Designing a minibinder against a SpoIIAA-like protein from Bacillales

Target sequence: MEEHYYRNAHIFWDEVIESVVIRWNSFATGDNFREPLDKLIEIAVIKKAKKALFDNSHILVMKDDMKWLSDEWLPRLKNAGIQYTAIVNPTHLDRNYVLNKEDDEENMKHHEFEGVQKAIVWLSEIAA

Starting binder, 64 residues: SDEDALLDIDVFIDEENGRITEVTFIVKDLEKAKELIELIIEDLEEQYGFNEDLGARVKIIERQ

The predicted pose of the binder on its target:
Amino acid sequence: MEEHYYRNAHIFWDEVIESVVIRWNSFATGDNFREPLDKLIEIAVIKKAKKALFDNSHILVMKDDMKWLSDEWLPRLKNAGIQYTAIVNPTHLDRNYVLNKEDDEENMKHHEFEGVQKAIVWLSEIAA
Amino acid sequence: SDEDALLDIDVFIDEENGRITEVTFIVKDLEKAKELIELIIEDLEEQYGFNEDLGARVKIIERQ
């Protein structure tokens, strides 16, 4: 139950940083994008997680998937109790920071990182 | 499904301006992936300013 492998993603609970983690291995859209993210929420609920790490080697999110993410999925992540998200982006593609703006900082803090180690350090410094 | 026929997308970005200069579609079955590829290209044009007329390139690699 701690590690789940999908065709395009790996989801697990990291005990050291007390965070639920999703690592994308390749491009995904539709069910291949959404099913791993639904599993992430399931793990977050089970672990009572406050922190999440999105290790995004792919930053392309299709328009319909982006709408689903912001309209339907992200509210569920907030309701699961996540308060801090670290987002690792491997490139400087300025277009795709919509998630950070639309979800704003009312009850959730988003920080972007160019490398996974800085994201891990940031998450480890947050008392959950 | 059409999503299973498209295996991956490789994107090359000009780091100075953040624009996509090349997109490579890696497909298992081109005929099944063709419509999804067209939708993705339209999305790239809308969201990222992708423009083949200005020199951005599309490549397709079929894997068996």

The site on this SpoIIAA-like target consists mostly of loops. It includes Phe27, a stretch from Leu60 to Asp64 offering both nonpolar side chains and exposed backbone, and a patch around His92 and Leu93. The binder meets it mainly with its first strand and first helix.

All structures and outcomes here come from computation and interface scoring, not from experiment. Each step alters the current lead, initially the starting binder, and its changes are kept only if the variant is superior.

Step 1 puts valine in place of Ile9, threonine in place of Ile13 and tyrosine in place of Leu44. The old residues touch, respectively, target Phe27, Thr91 and Leu93, and Leu60. The variant is inferior by the score. The model cannot place it reliably, and no single change can be blamed.

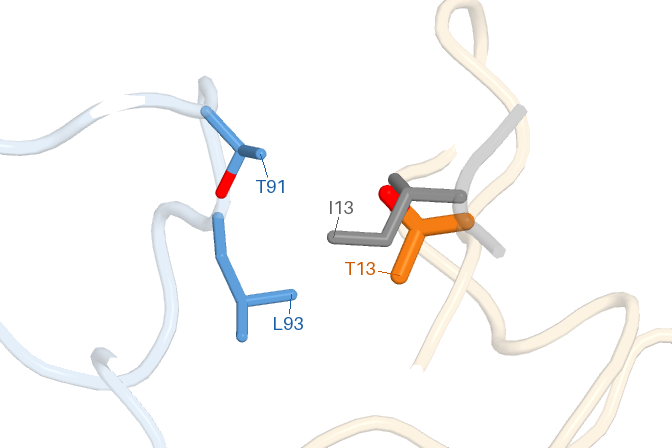
Threonine (orange) in place of Ile13 (gray), overlaid on the earlier pose, with target Thr91 and Leu93 (blue). These views use one predicted model apiece and draw its polar contacts as dashes; some don't hold up in repeat predictions, and the text doesn't count them.

Step 2 puts aspartate in place of Glu3, lysine in place of Leu39 and methionine in place of Gln47. Glu3 rests on target Thr29 and Gly30, Leu39 grazes target Met62, and Gln47 touches target Lys63 and hydrogen-bonds to Val61 and Arg95. The modelled interface improves, making this the current lead. Asp3 has no stable partner, Lys39 forms a salt bridge with target Asp64, and Met47 lies against target Met62 and Lys63. Charge pairing and nonpolar packing may both contribute.

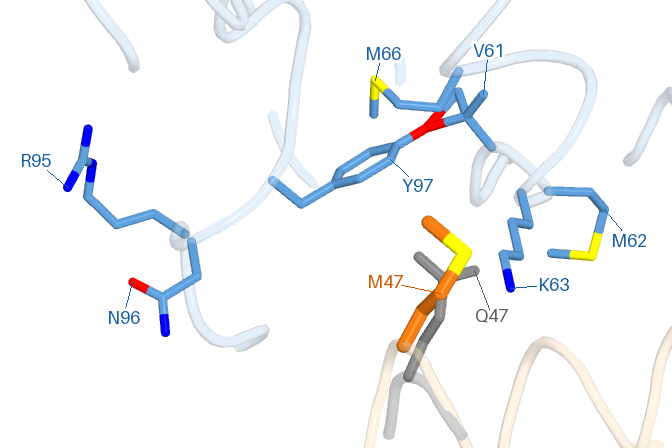
Methionine in place of Gln47, with target Val61, Met62 and Lys63.

Step 3 tries lysine in place of Glu15, glutamate in place of Asp43 and aspartate in place of Asn51. Glu15 touches target His92, while Asn51 has no lasting contact. Asp43, on the helix, sits against target Met62 and Lys63 and hydrogen-bonds to the Lys63 backbone. Predicted binding is far weaker. No dependable pose emerges to show why.

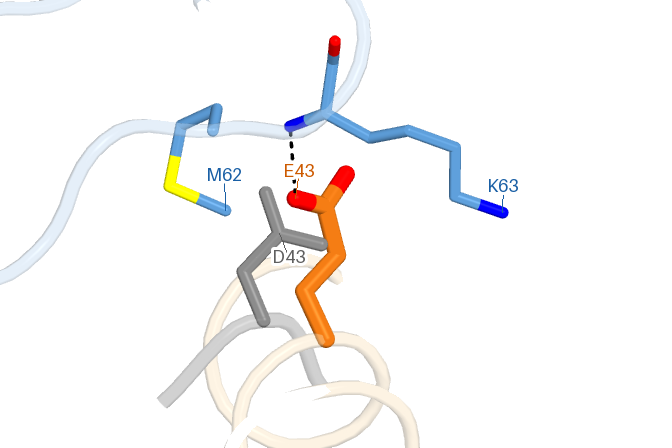
Glutamate in place of Asp43, with target Met62 and Lys63.

Step 4 has valine in place of Leu7, isoleucine in place of Asp43 and methionine in place of Leu44. The Leu7 backbone bonds to target Arg7, Asp43 holds target Lys63, and Leu44 brushes target Leu60 and Met62. The modelled interface deteriorates sharply. Placement becomes uncertain, possibly because isoleucine's side chain cannot hydrogen-bond.

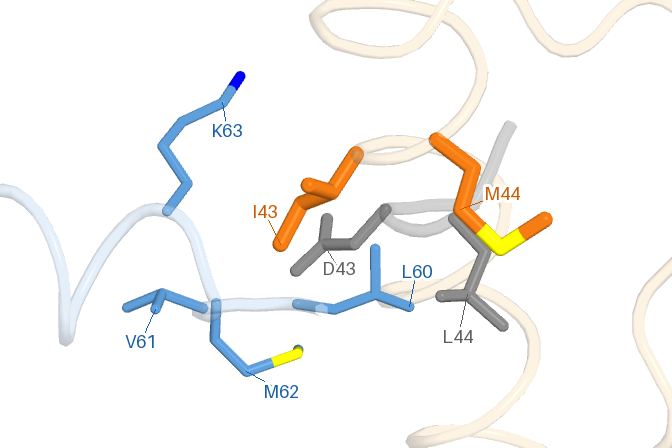
Isoleucine and methionine in place of Asp43 and Leu44, with target Leu60 through Lys63.

Step 5 restores glutamine in place of Met47, which contacts target Met62 and Lys63. Predicted binding is weaker. Glutamine regains its bond to the target Val61 backbone, so methionine's nonpolar packing seems worth more here than that bond.

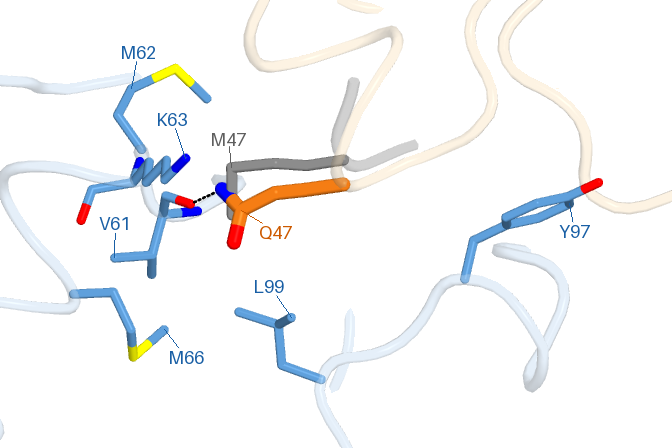
Glutamine in place of Met47, with target Val61, Met62 and Lys63.

Step 6 puts tyrosine in place of Asp43, the partner of target Met62 and Lys63. The variant is far inferior by the score. It finds no settled pose, suggesting that a large ring cannot substitute for a small carboxylate beside the target backbone.

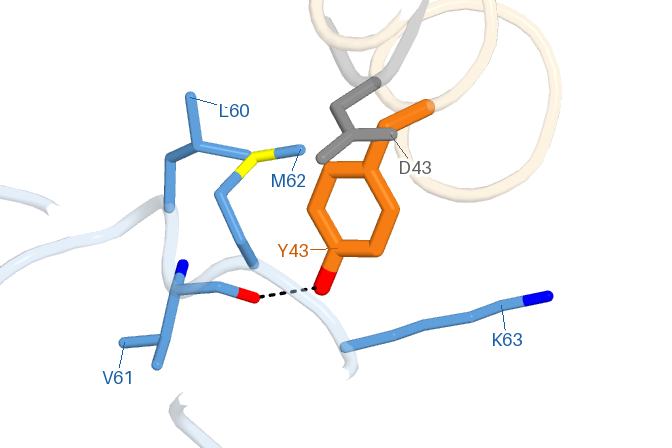
Tyrosine in place of Asp43, with target Leu60 through Lys63.

Step 7 combines glutamate in place of Asp8, methionine in place of Val11 and leucine in place of Tyr48. Asp8 skims target Ser26 and Phe27, and Val11 touches target Leu60. Tyr48 contacts target Leu60, Leu93 and Tyr97 and bonds to the Val61 backbone. By the model, binding is much less likely. The pose is unresolved, and losing the tyrosine's ring and hydroxyl is one possible cause.

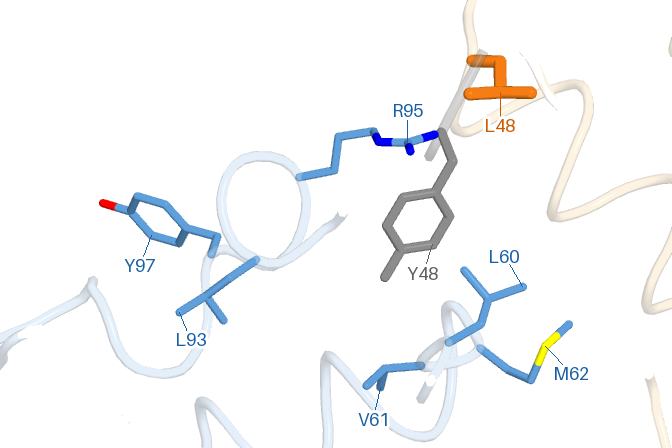
Leucine in place of Tyr48, with target Leu60, Val61, Leu93 and Tyr97.

Step 8 puts asparagine in place of Asp43, histidine in place of Leu44 and isoleucine in place of Glu46. Both acids engage target Lys63, Glu46 through a salt bridge, while Leu44 grazes target Leu60 and Met62. Predicted binding is much weaker. There is no reliable pose, perhaps because two partners of that lysine change together.

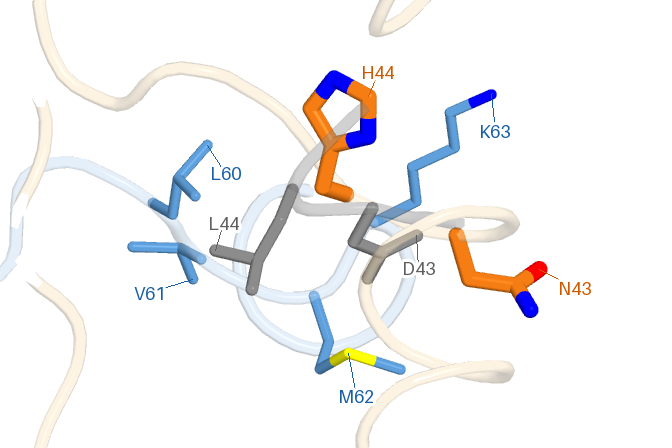
Asparagine and histidine in place of Asp43 and Leu44, with target Leu60 through Lys63.

Step 9 tests only tyrosine in place of Leu44, which scarcely reaches target Leu60 and Met62. The variant is superior by the score and becomes the current lead. Tyr44 packs against target Leu60, probably through its longer reach, and binder Leu6 and Asp8 engage target Phe27 as bonds to target Arg7 disappear. The same change was in step 1, so a combination can conceal a useful member.

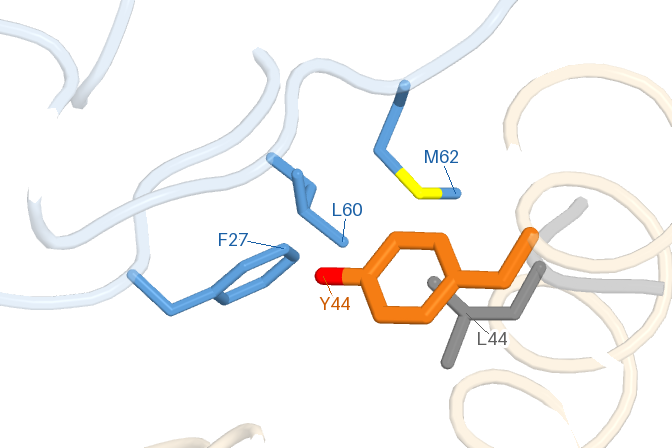
Tyrosine in place of Leu44, with target Phe27, Leu60 and Met62.

Step 10 has glutamate in place of Asp8, asparagine in place of Gly18 and valine in place of Asp43. The originals bond to the target backbone at Phe27, Asp94 and Lys63, respectively. The modelled interface deteriorates greatly. No trustworthy pose remains, and disturbing any of those bonds could be responsible.

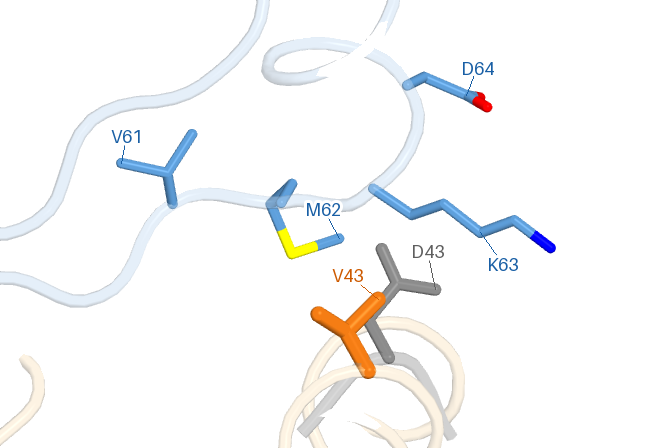
Valine in place of Asp43, overlaid on the earlier pose, with target Val61 through Asp64.

Step 11 puts valine in place of Ile9, alanine in place of Ile20 and serine in place of Tyr48. Ile9 touches target Phe27, Ile20 brushes target Leu60 and Leu93, and Tyr48 engages target Leu60 and Val61. The variant is far inferior by the score. Its position is uncertain, plausibly because serine is too short to replace tyrosine's contacts.

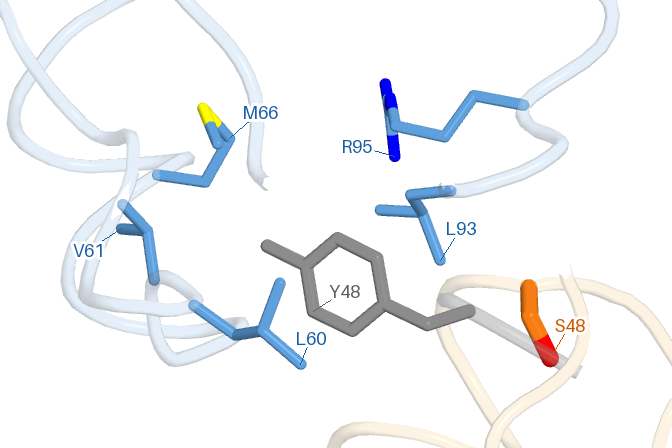
Serine in place of Tyr48, overlaid on the earlier pose, with target Leu60 and Val61.

Step 12 tries asparagine in place of Gly18, valine in place of Ile40 and glutamate in place of Asp43. Gly18 bonds to target Asp94, Ile40 touches target Phe27 and Met62, and Asp43 holds target Lys63. Predicted binding is weaker. Asn18 still bonds to target Asp94 and Glu43 keeps aspartate's contacts, but Val40 loses target Phe27 and binder Tyr48 loses its bond to target Val61. The longer acid may shift the helix.

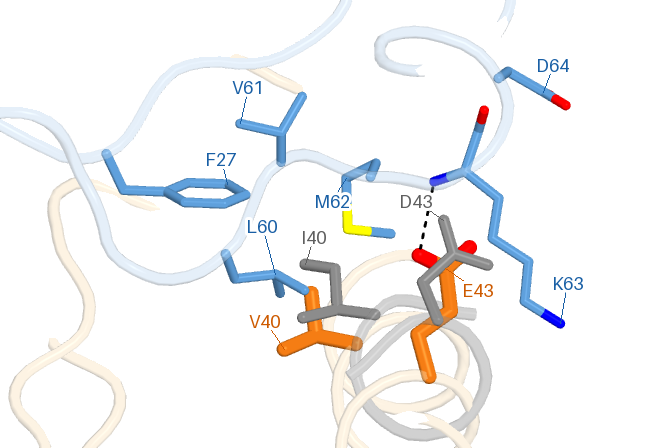
Glutamate and valine in place of Asp43 and Ile40, with target Phe27, Met62 and Lys63.

Step 13 isolates lysine in place of Glu15, a loop residue touching target His92. The model finds the variant less likely to bind. Lysine keeps that contact, so the contacts do not explain the result.

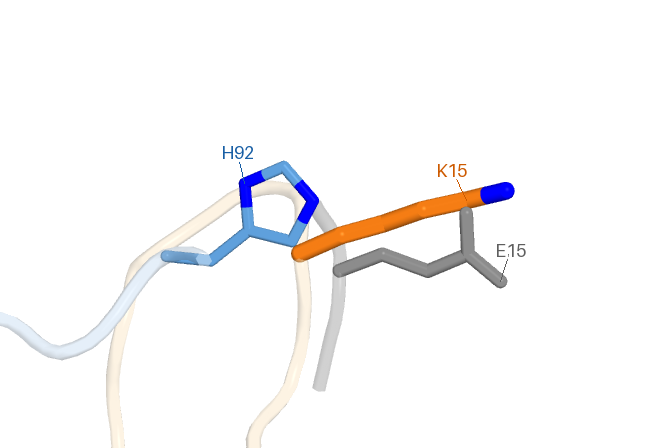
Lysine in place of Glu15, with target His92.

Step 14 puts histidine in place of Ile13, on the strand against target His92 and Leu93. The modelled interface deteriorates markedly. Histidine keeps both neighbours, but binder Glu15 loses target His92 and binder Asp8 loses target Ser26. New polar contacts to target Asp94 and Leu60 do not compensate. This patch may prefer an aliphatic side chain to a polar ring.

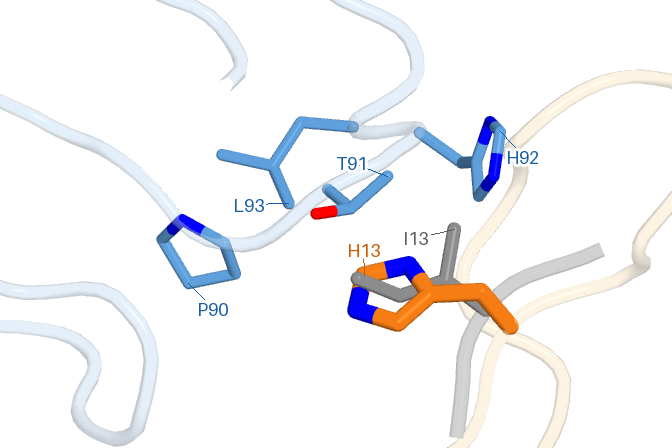
Histidine in place of Ile13, with target Pro90 through Leu93.

Step 15 combines valine in place of Ile13, valine in place of Ile40 and leucine in place of Tyr44. The originals touch, respectively, target His92 and Leu93, Phe27 and Met62, and Leu60. The variant is inferior by the score. Val40 keeps both partners, but Val13 loses target His92 and Leu44 only grazes target Leu60, so thinner packing is a likely cause.

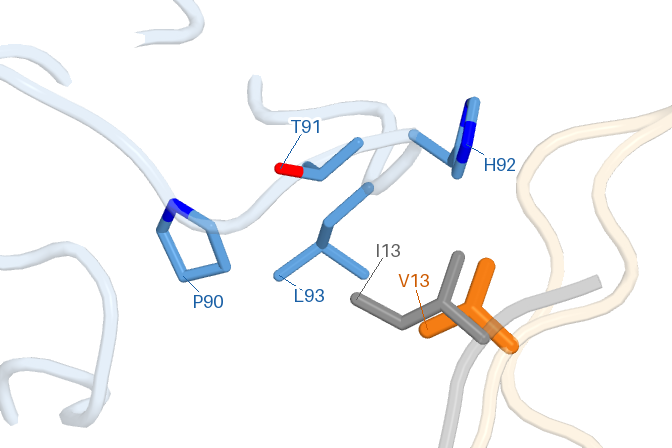
Valine in place of Ile13, with target Pro90 through Leu93.

Step 16 puts tryptophan in place of Asp43, which lies against target Met62 and bonds to Lys63. Predicted binding is far weaker. The model settles on no pose, again suggesting that a bulky ring cannot do this carboxylate's job.

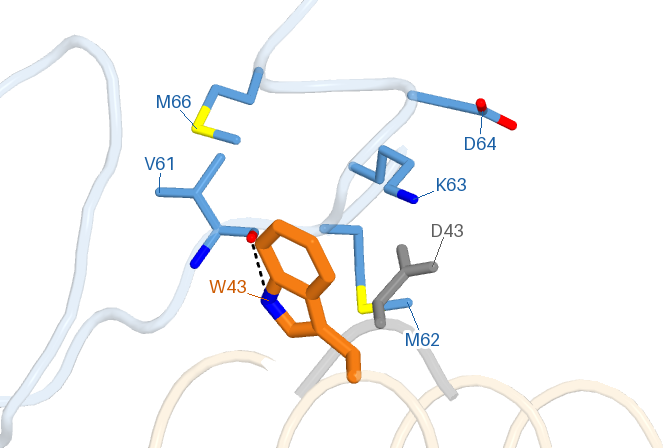
Tryptophan in place of Asp43, with target Met62, Lys63 and Asp64.

Step 17 has leucine in place of Asp2, valine in place of Ile9 and valine in place of Ile40. Asp2 has no stable partner, both isoleucines touch target Phe27, and Ile40 also meets target Met62. The modelled interface improves, and this becomes the current lead. Leu2 stays free and the valines keep those contacts. Binder Tyr44 gains a bond to the target Leu60 backbone, while binder Lys39 loses its salt bridge. Smaller side chains may let the helix settle differently, though no change is isolated.

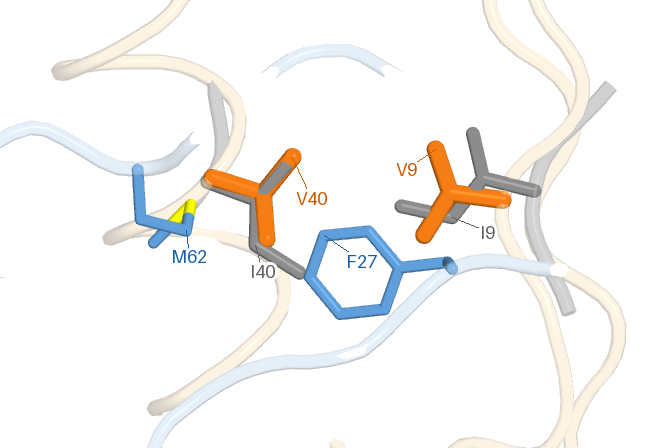
Valines in place of Ile40 and Ile9, with target Phe27 and Met62.

Step 18 puts leucine in place of Tyr44, which both packs against target Leu60 and bonds to its backbone. By the model, binding is much less likely. Leucine retains packing but lacks the hydroxyl, suggesting that the hydrogen bond matters in this setting.

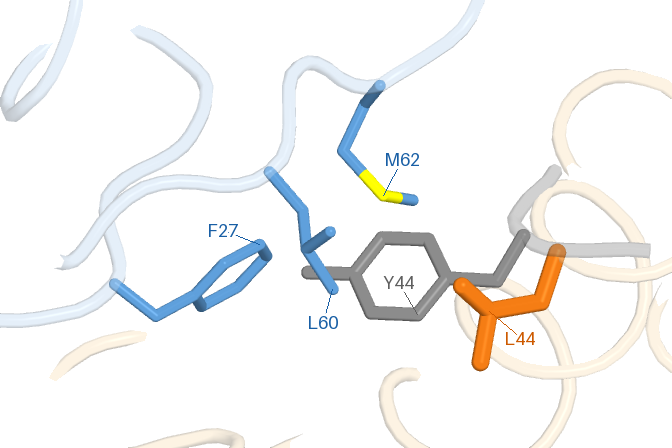
Leucine in place of Tyr44, with target Phe27, Leu60 and Met62.

The best design overall comes from step 17: SLDDALLDVDVFIDEENGRITEVTFIVKDLEKAKELIEKVIEDYEEMYGFNEDLGARVKIIERQ

It carries Leu2, Asp3, Val9, Lys39, Val40, Tyr44 and Met47. It is far superior to the start by the score, and its interface is predicted with confidence.

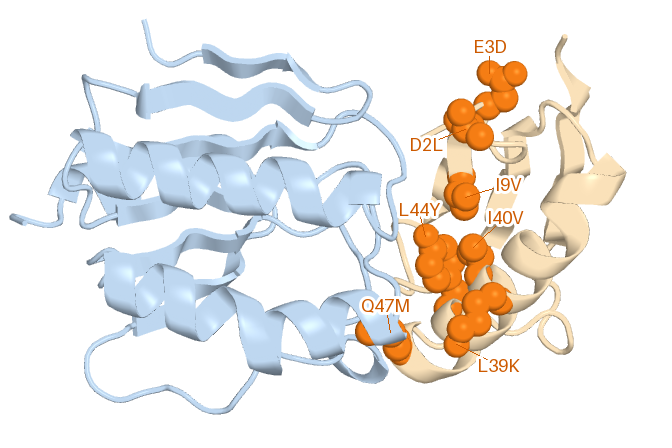
The final complex, with the target pale blue, the binder pale orange and side chains that differ from the start as orange spheres.

The predictions favor a binder helix that covers the target's Leu60 to Lys63 stretch while hydrogen-bonding to its backbone. Binder Tyr44, Tyr48 and Asp43 bond to target Leu60, Val61 and Lys63, respectively. Beside them, flexible, nonpolar Met47 reaches target Met62, Met66 and Leu99, and acidic Glu46 pairs with target Lys63.

Elsewhere they favor compact aliphatic residues at binder positions 9, 11 and 40, isoleucine at 13 and glutamate at 15, with Asp8 and Gly18 bonding to the target backbone. They disfavor aromatic rings at 43, leucine at 44, glutamine at 47, histidine at 13 and lysine at 15. Every variant replacing Asp43 or Tyr48 is inferior by the score, so both are best kept, although Tyr48 is only ever changed alongside other residues.